# Shaping a minibinder against an XRE family regulator

The target is an XRE family transcriptional regulator from Actinomycetes, possibly a single domain of it. Its site consists of a helix bearing both nonpolar and acidic side chains, a neighbouring strand and the loops around them.

Target sequence: MGRFRTDDAPELIRAARLDAGLSRVQLAQRAGLSESVLTQVESGARAVSDELLEAVLRAAGYRPSLPVAMQADKILACAESHGLSNLRVFGSSVRGEDDFDSDIDLLVTPSTSSDLFDLALFVDDVERLTGFPTDVVSDSPLPAQLADAAREAVPL

The starting design, a helical minibinder of 89 residues: PSAAERARDRLLAVIKEVRETADALDDEGNPDLARKKRALARYLDKVERQIEELMKLAAAGMDEEAADLIESILGLILQLYEGKKLPRQ

A model of the two together, with the target as the first chain:
């Protein structure tokens, strides 16, 4: 099982390519593919392996900011189902400094009935939805080392 | 061993126990609870790696503040884990 769903390859590749400001020719060159092959993959006319999808997304500079925005409603629903509210993103994605190797950093307010299992399951949900490693931090209590990060945090 | 090393070792022991519990739950035919335990183990692995990084900073000339932070994080996690143990532990 790869990091990214191959069923989503057309959507993910197109989003990543346009975010990077690349033509299909440019992305194909970066990924070591012909433009024809990339066009077929991006249109859905050609299937893609897990390995090829990851390589193309890396070449396109796919980054956490994109799936967080595209999947925001699903991520919010997952948080709600685990009793987590006030979902915010912080870290490199807020500053526009995220890249393919970046993590997703999320800040939440747990309900009084939420526990470590809820946080752990939420992390798994976000990783499955986005394909990026995810860290979730509770604001109750907020570690002092994260005070500046929390101030820059942005709601989904 | 330092207080930080003791805390890290306790966390590693908790992770091992959680994984063993998950394996036992699978063997007993309770895959939903096993999955929950494995999610917790993966989450605790992330925390343990962060603690290892803080310990490296402390060894490189950091002060008591890093060690105090490690102890505080671990204490909270262990308190929450012990308070939330499932009936078959």
């Amino acid at each position: 099982m790869g990091r990214f769903r191959t069923d989503d390859a057309p959507e993910l590749i197109r989003a990543a390519r346009l975010d990077a400001g690349l033509s299909r020719v440019q992305l194909a060159q970066r990924a070591g593919l012909s433009e024809s092959v990339l066009t077929q993959v991006e249109s859905g006319a050609r299937a893609v392996s897990d390995e090829l999808l990851e390589a193309v997304l890396r070449a396109a500079g796919y980054r956490p900011s994109l799936p967080v925005a595209m999947q925001a409603d699903k991520i919010l629903a997952c948080a709600e189902s685990h009793g987590l509210s006030n979902l915010r993103v912080f870290g490199s994605s807020v500053r526009g400094e995220d890249d393919f190797d970046s993590d997703i950093d999320l800040l939440v307010t747990p309900s009084t009935s939420s526990d470590l299992f809820d946080l752990a399951l939420f992390v798994d949900d976000v990783e499955r939805l986005t394909g990026f490693p995810t860290d979730v931090v509770s604001d109750s209590p907020l570690p002092a080392q994260l005070a500046d990060a929390a101030r820059e945090a942005v709601p989904l | 061993p330092s207080a930080a090393e003791r805390a890290r070792d306790r966390l590693l022991a908790v992770i091992k126990e959680v994984r063993e519990t998950a394996d036992a739950l699978d063997d007993e035919g309770n895959p939903d609870l096993a999955r929950k335990k494995r999610a917790l183990a993966r989450y605790l692995d992330k925390v343990e790696r962060q603690i290892e990084e803080l310990m490296k900073l402390a060894a490189a000339g950091m002060d008591e503040e890093a060690a105090d932070l490690i102890e505080s994080i671990l204490g909270l996690i262990l308190q929450l884990y012990e308070g939330k143990k499932l009936p078959r532990q």

The binder's second helix lies against the target helix from Leu116 to Glu127, while its third reaches target loop residues Asp115 and Gln145. Every structure and every effect on binding described here comes from computation rather than experiment. Each candidate is made from, and compared with, the working design, the best one so far.

## The second and third helices

The first candidate carries I51L and L54Y, at second-helix positions with no steady target contact. It comes out behind in the prediction and cannot be placed reliably on the target. Contacts do not explain this, though the binder's own packing may be disturbed.

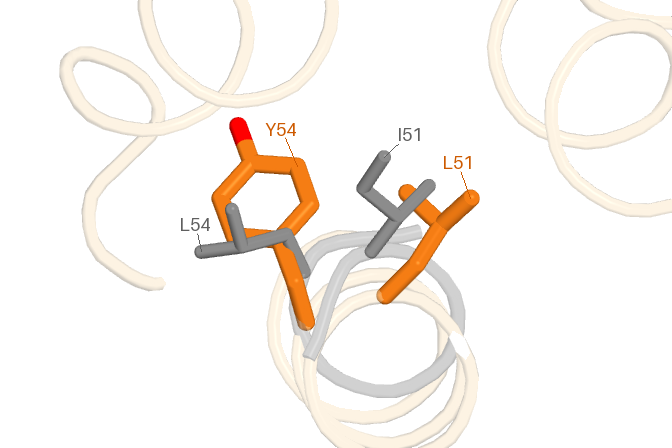
Close-up of I51L and L54Y, with old side chains gray and new ones orange; target residues, blue in other close-ups, are too distant to be drawn. In every panel, a dashed line is a polar contact in that particular model; the text follows the consensus of the predictions, so the two can differ.

L40V, Y43S and L80V shrink three binder side chains. Leu40 rests on target Leu116 and Phe117, Tyr43 on Leu119, Ala120 and Val123, and Leu80 on Leu116. The prediction puts this candidate behind, with its position uncertain. Smaller residues probably cover the nonpolar patch less well.

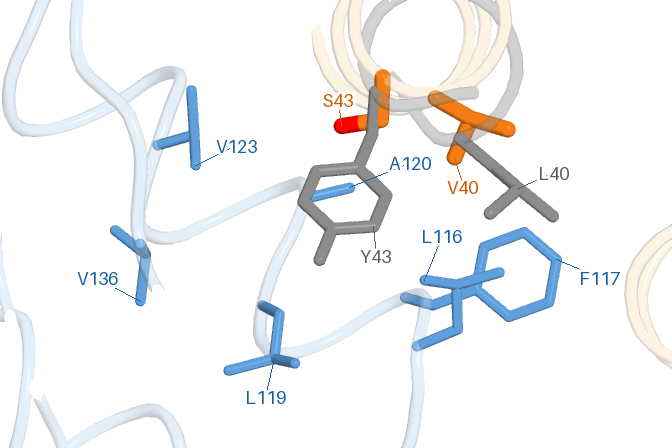
Y43S and L40V beside target Leu116, Phe117, Leu119, Ala120 and Val123.

A39V enlarges a binder alanine that sits against target Ala120 and Leu121, and Y43H replaces the tyrosine ring one turn away. The pair comes out behind, and no dependable complex emerges. Branched valine may fit the helix poorly, or histidine may be too small and polar for the patch.

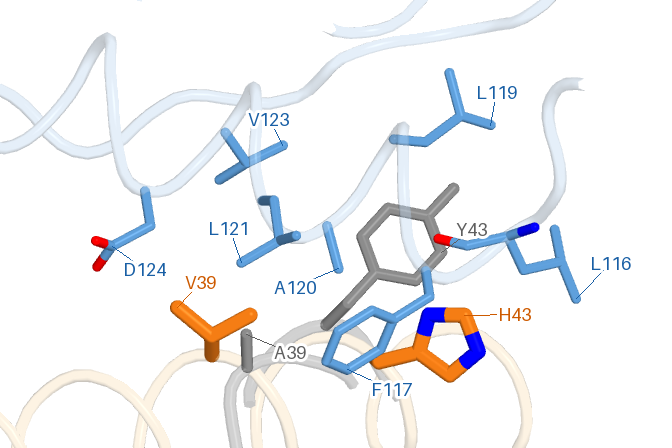
Y43H and A39V with the target helix, including Leu119, Ala120, Leu121 and Val123.

K36Q alters a lysine lying on target Phe117, while Y81F removes the hydroxyl from a tyrosine that grazes target Leu116. This candidate falls behind, without a settled orientation. Lysine's long hydrocarbon stem may cover an aromatic ring better than glutamine can, but the mutations are not tested separately.

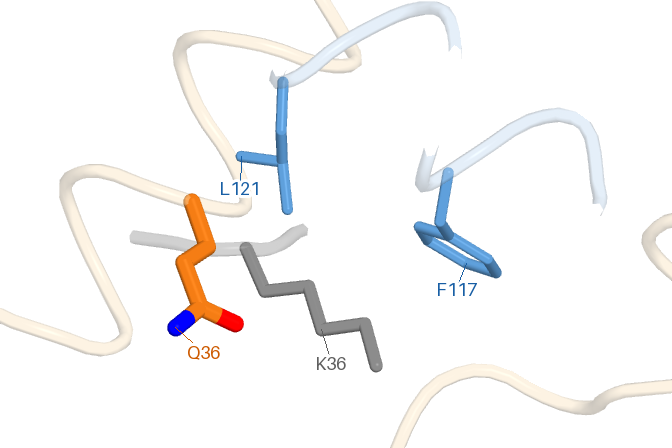
K36Q near target Phe117 and Leu121.

Y43W enlarges the ring over target Leu119, Ala120 and Val123. With it come E65L and I77Q, at residues that brush target Gln145 and Leu116, respectively. The combination comes out behind and its placement is unclear. Tryptophan could be too bulky, or glutamine too polar beside a leucine.

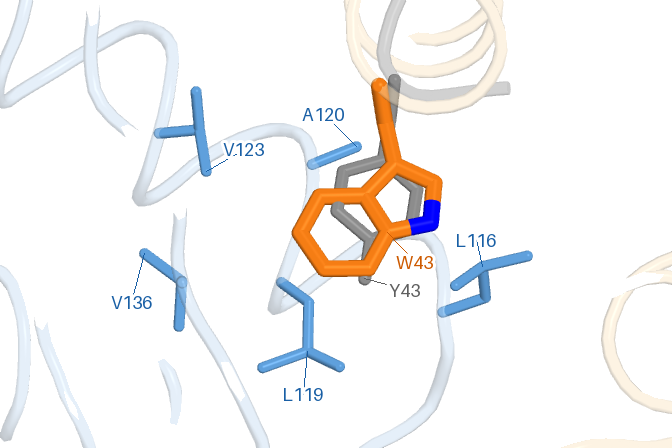
Y43W among target Leu116, Leu119, Ala120, Val123 and Val136.

R35I removes a positive charge near target Arg128, L69V shortens a residue resting on target Gln145, and I77E puts an acid where isoleucine skims target Leu116. In the prediction this candidate trails, with no trustworthy arrangement. Any relief of repulsion may be outweighed by a charge at the nonpolar patch.

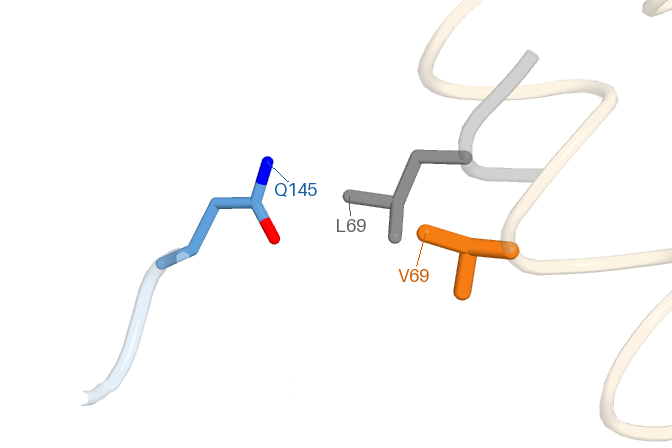
L69V near target Gln145, with the variant overlaid on the earlier design's pose.

A39M lengthens the alanine facing target Ala120 and Leu121. K46F replaces a lysine that leans on target Val123 and forms a salt bridge with Glu127. The candidate comes out behind, its docking unresolved. Phenylalanine cannot keep the charge pair, and methionine may crowd the helices.

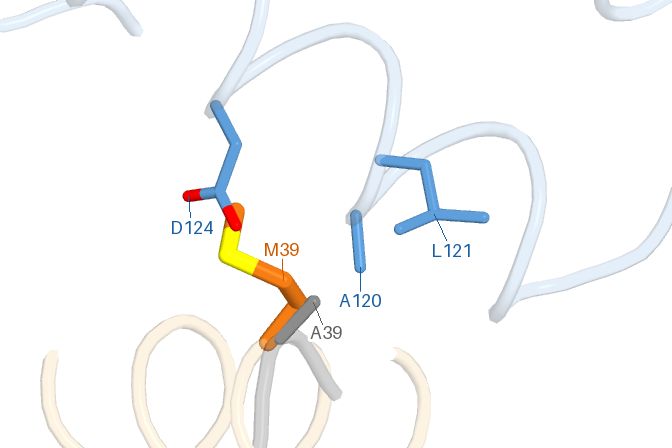
A39M by target Ala120, Leu121 and Asp124, overlaid on the earlier design's pose.

A39L enlarges the same alanine, while L80V trims the leucine on target Leu116. This pair lands behind, again without a reliable complex, so the starting sequence remains the working design. All three larger residues at binder position 39 occur in losing candidates, which suggests limited room, although each has a companion mutation.

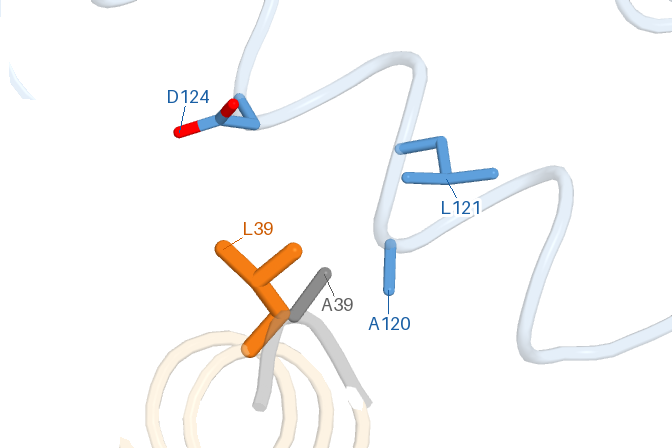
A39L facing target Ala120, Leu121 and Asp124.

## The rim, from target Phe117 to Gln145

K37P replaces a binder lysine that lies against target Phe117, and L69T replaces the leucine on target Gln145. The candidate comes out ahead in the prediction, and both mutations enter the working design. Each new residue only grazes its old partner, but binder Arg35 gains salt bridges to target Asp124 and Asp125. The benefit may therefore be indirect, through a small adjustment that brings opposite charges together. Neither mutation can be credited alone.

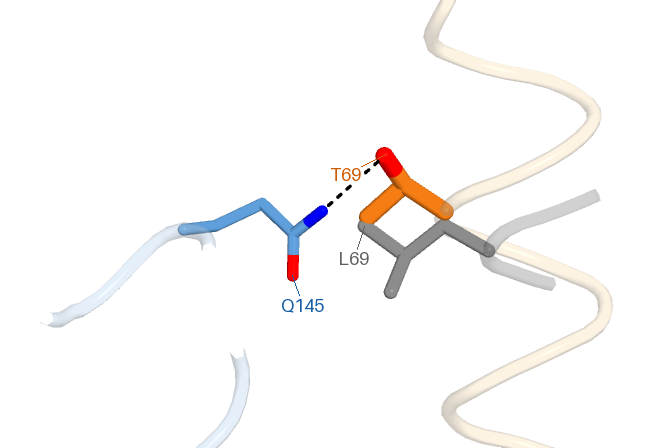
L69T next to target Gln145.

K46I removes the lysine paired with target Glu127. It comes with L76F and Y81F, whose original residues lightly touch target Pro141 and Leu116, respectively. This candidate falls far behind and cannot be positioned with confidence. Loss of the salt bridge is a plausible cause, consistent with the earlier K46F candidate.

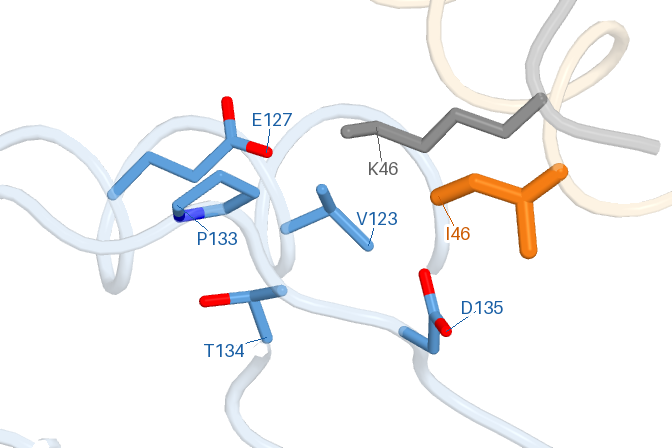
K46I with target Val123, Glu127, Pro133, Thr134 and Asp135.

V47I and D68E alter binder residues with no steady target contact, and Y81F again changes the tyrosine at the edge of target Leu116. The prediction places this candidate ahead, and all three mutations are carried forward. Binder Phe81 now sits against Leu116, and binder Asp63 gains a hydrogen bond to target Gln145, while Ile47 and Glu68 still lack steady partners. A ring without a hydroxyl plausibly suits leucine, but Y81F also occurs in two losing candidates, so it does not ensure a gain.

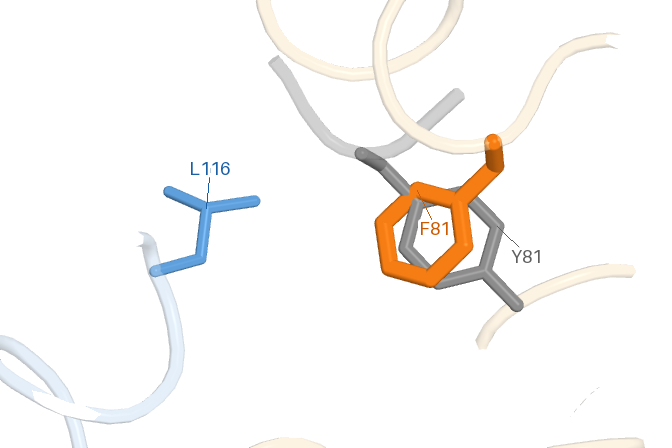
Y81F beside target Leu116.

E52D shortens a binder glutamate with no lasting target contact, and L54Y replaces a leucine that now brushes target Gln145. The pair comes out far behind, with no clear binding geometry. The contacts offer little explanation, though aspartate generally favors helices less than glutamate does.

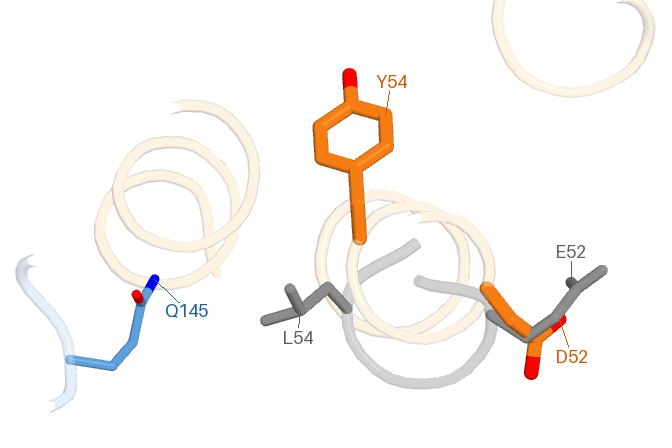
L54Y and E52D with target Gln145, overlaid on the earlier design's pose.

## Along the target helix, from Phe117 to Glu127

P37K restores the original lysine, together with I51L; neither outgoing residue holds a steady target contact. The candidate comes out far behind. Binder Lys37 only skims target Phe117, Leu51 finds no partner, and binder Leu40 loses its contact with target Ala120. Both candidates containing I51L have lost, hinting that isoleucine's shape supports the binder's fold, but that mutation is never isolated.

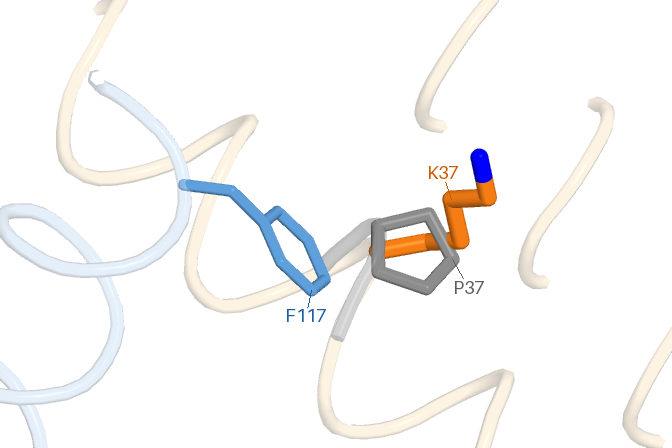
P37K near target Phe117.

R42Y replaces the arginine that forms a salt bridge with target Asp124, and L54W enlarges the leucine grazing target Gln145. The result is about level in the prediction, and the working design stays. Binder Tyr42 lies on target Val123 and Glu127, hydrogen bonding to the latter. Binder Trp54 meets target Pro143 and Gln145, and binder Thr69 also reaches Pro143. The added packing may roughly repay the lost charge pair.

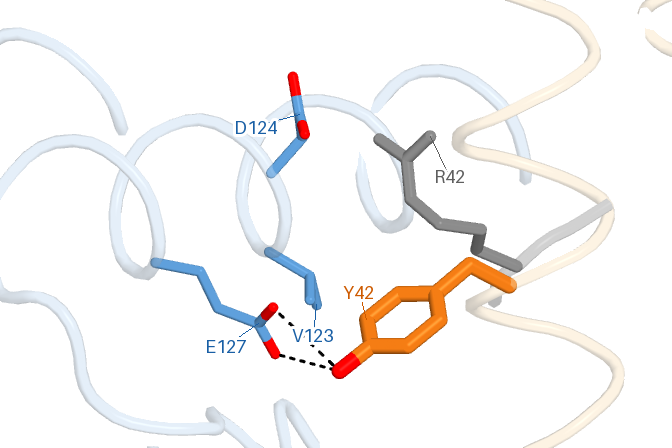
R42Y alongside target Val123, Asp124 and Glu127.

A22I, in the binder's first helix, is combined with P37K; neither the alanine nor the proline touches the target steadily. This candidate comes out far ahead and becomes the working design. The binder shifts, so that its Ile22, Leu25, Leu33 and Lys37 all close around target Phe117 and its Val18 reaches target Leu116. Binder Arg35 loses both salt bridges, along with its proximity to target Arg128.

Better burial of the aromatic ring probably outweighs the lost bridges. Since P37K fares very poorly with I51L on the same background, the accompanying mutation evidently matters, although A22I is never tried alone.

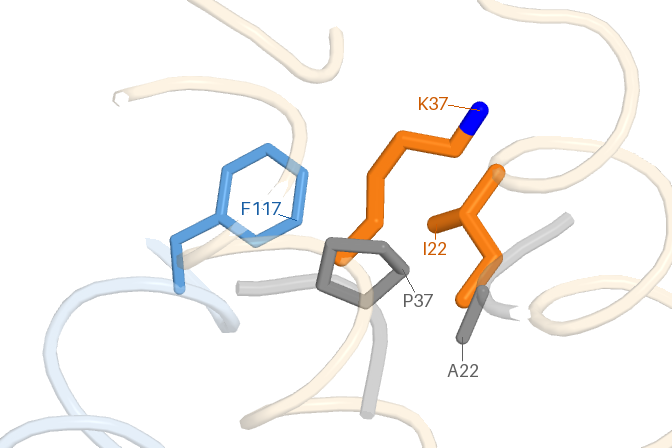
P37K and A22I with target Phe117.

## The whole interface

That candidate is the best overall, far ahead of the start and with a confidently predicted interface. It carries A22I, V47I, D68E, L69T and Y81F, with position 37 back to lysine.

Final sequence: PSAAERARDRLLAVIKEVRETIDALDDEGNPDLARKKRALARYLDKIERQIEELMKLAAAGMDEEAAETIESILGLILQLFEGKKLPRQ

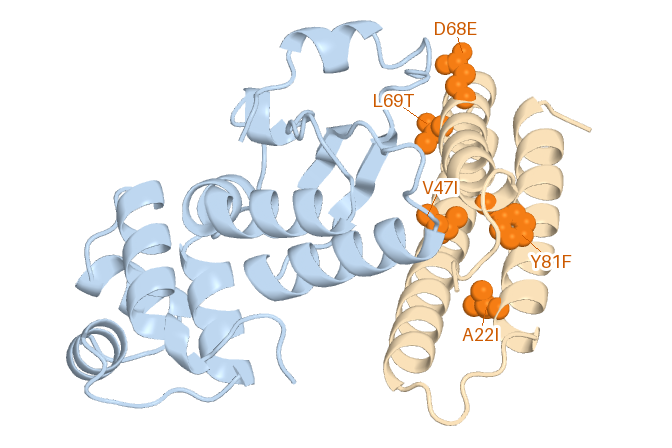
The final complex, with the target pale blue, the binder pale orange and side chains that differ from the start as orange spheres.

Above all, the predictions favor a nonpolar enclosure for target Leu116 and Phe117. Binder Ile22, Leu25, Leu33, Pro87 and the lysines at 36 and 37 surround the phenylalanine. Binder Val18, Ile77, Leu80 and Phe81 cover the leucine, and Leu40 and Leu86 touch both. Further along, a small Ala39 and an aromatic Tyr43 fit against the target helix around Ala120.

At the margins, the favored design offers positive charges and hydrogen bonds. Binder Arg42 pairs with target Asp124, although a candidate with tyrosine there holds level, and binder Lys46 pairs with target Glu127 and Asp135. Binder Gln79 hydrogen bonds to target Ser138 and the Ser140 backbone, Lys84 to the Ser114 backbone, and the backbone of Glu68 to Gln145.

With the caution that every mutation is tested in company, the predictions argue against enlarging binder Ala39, shrinking Leu40 or Leu80, replacing Tyr43, making position 77 polar or removing the charge at 46. They also counsel care at binder Ile51, where even a conservative change away from the target appears only in candidates that come out behind.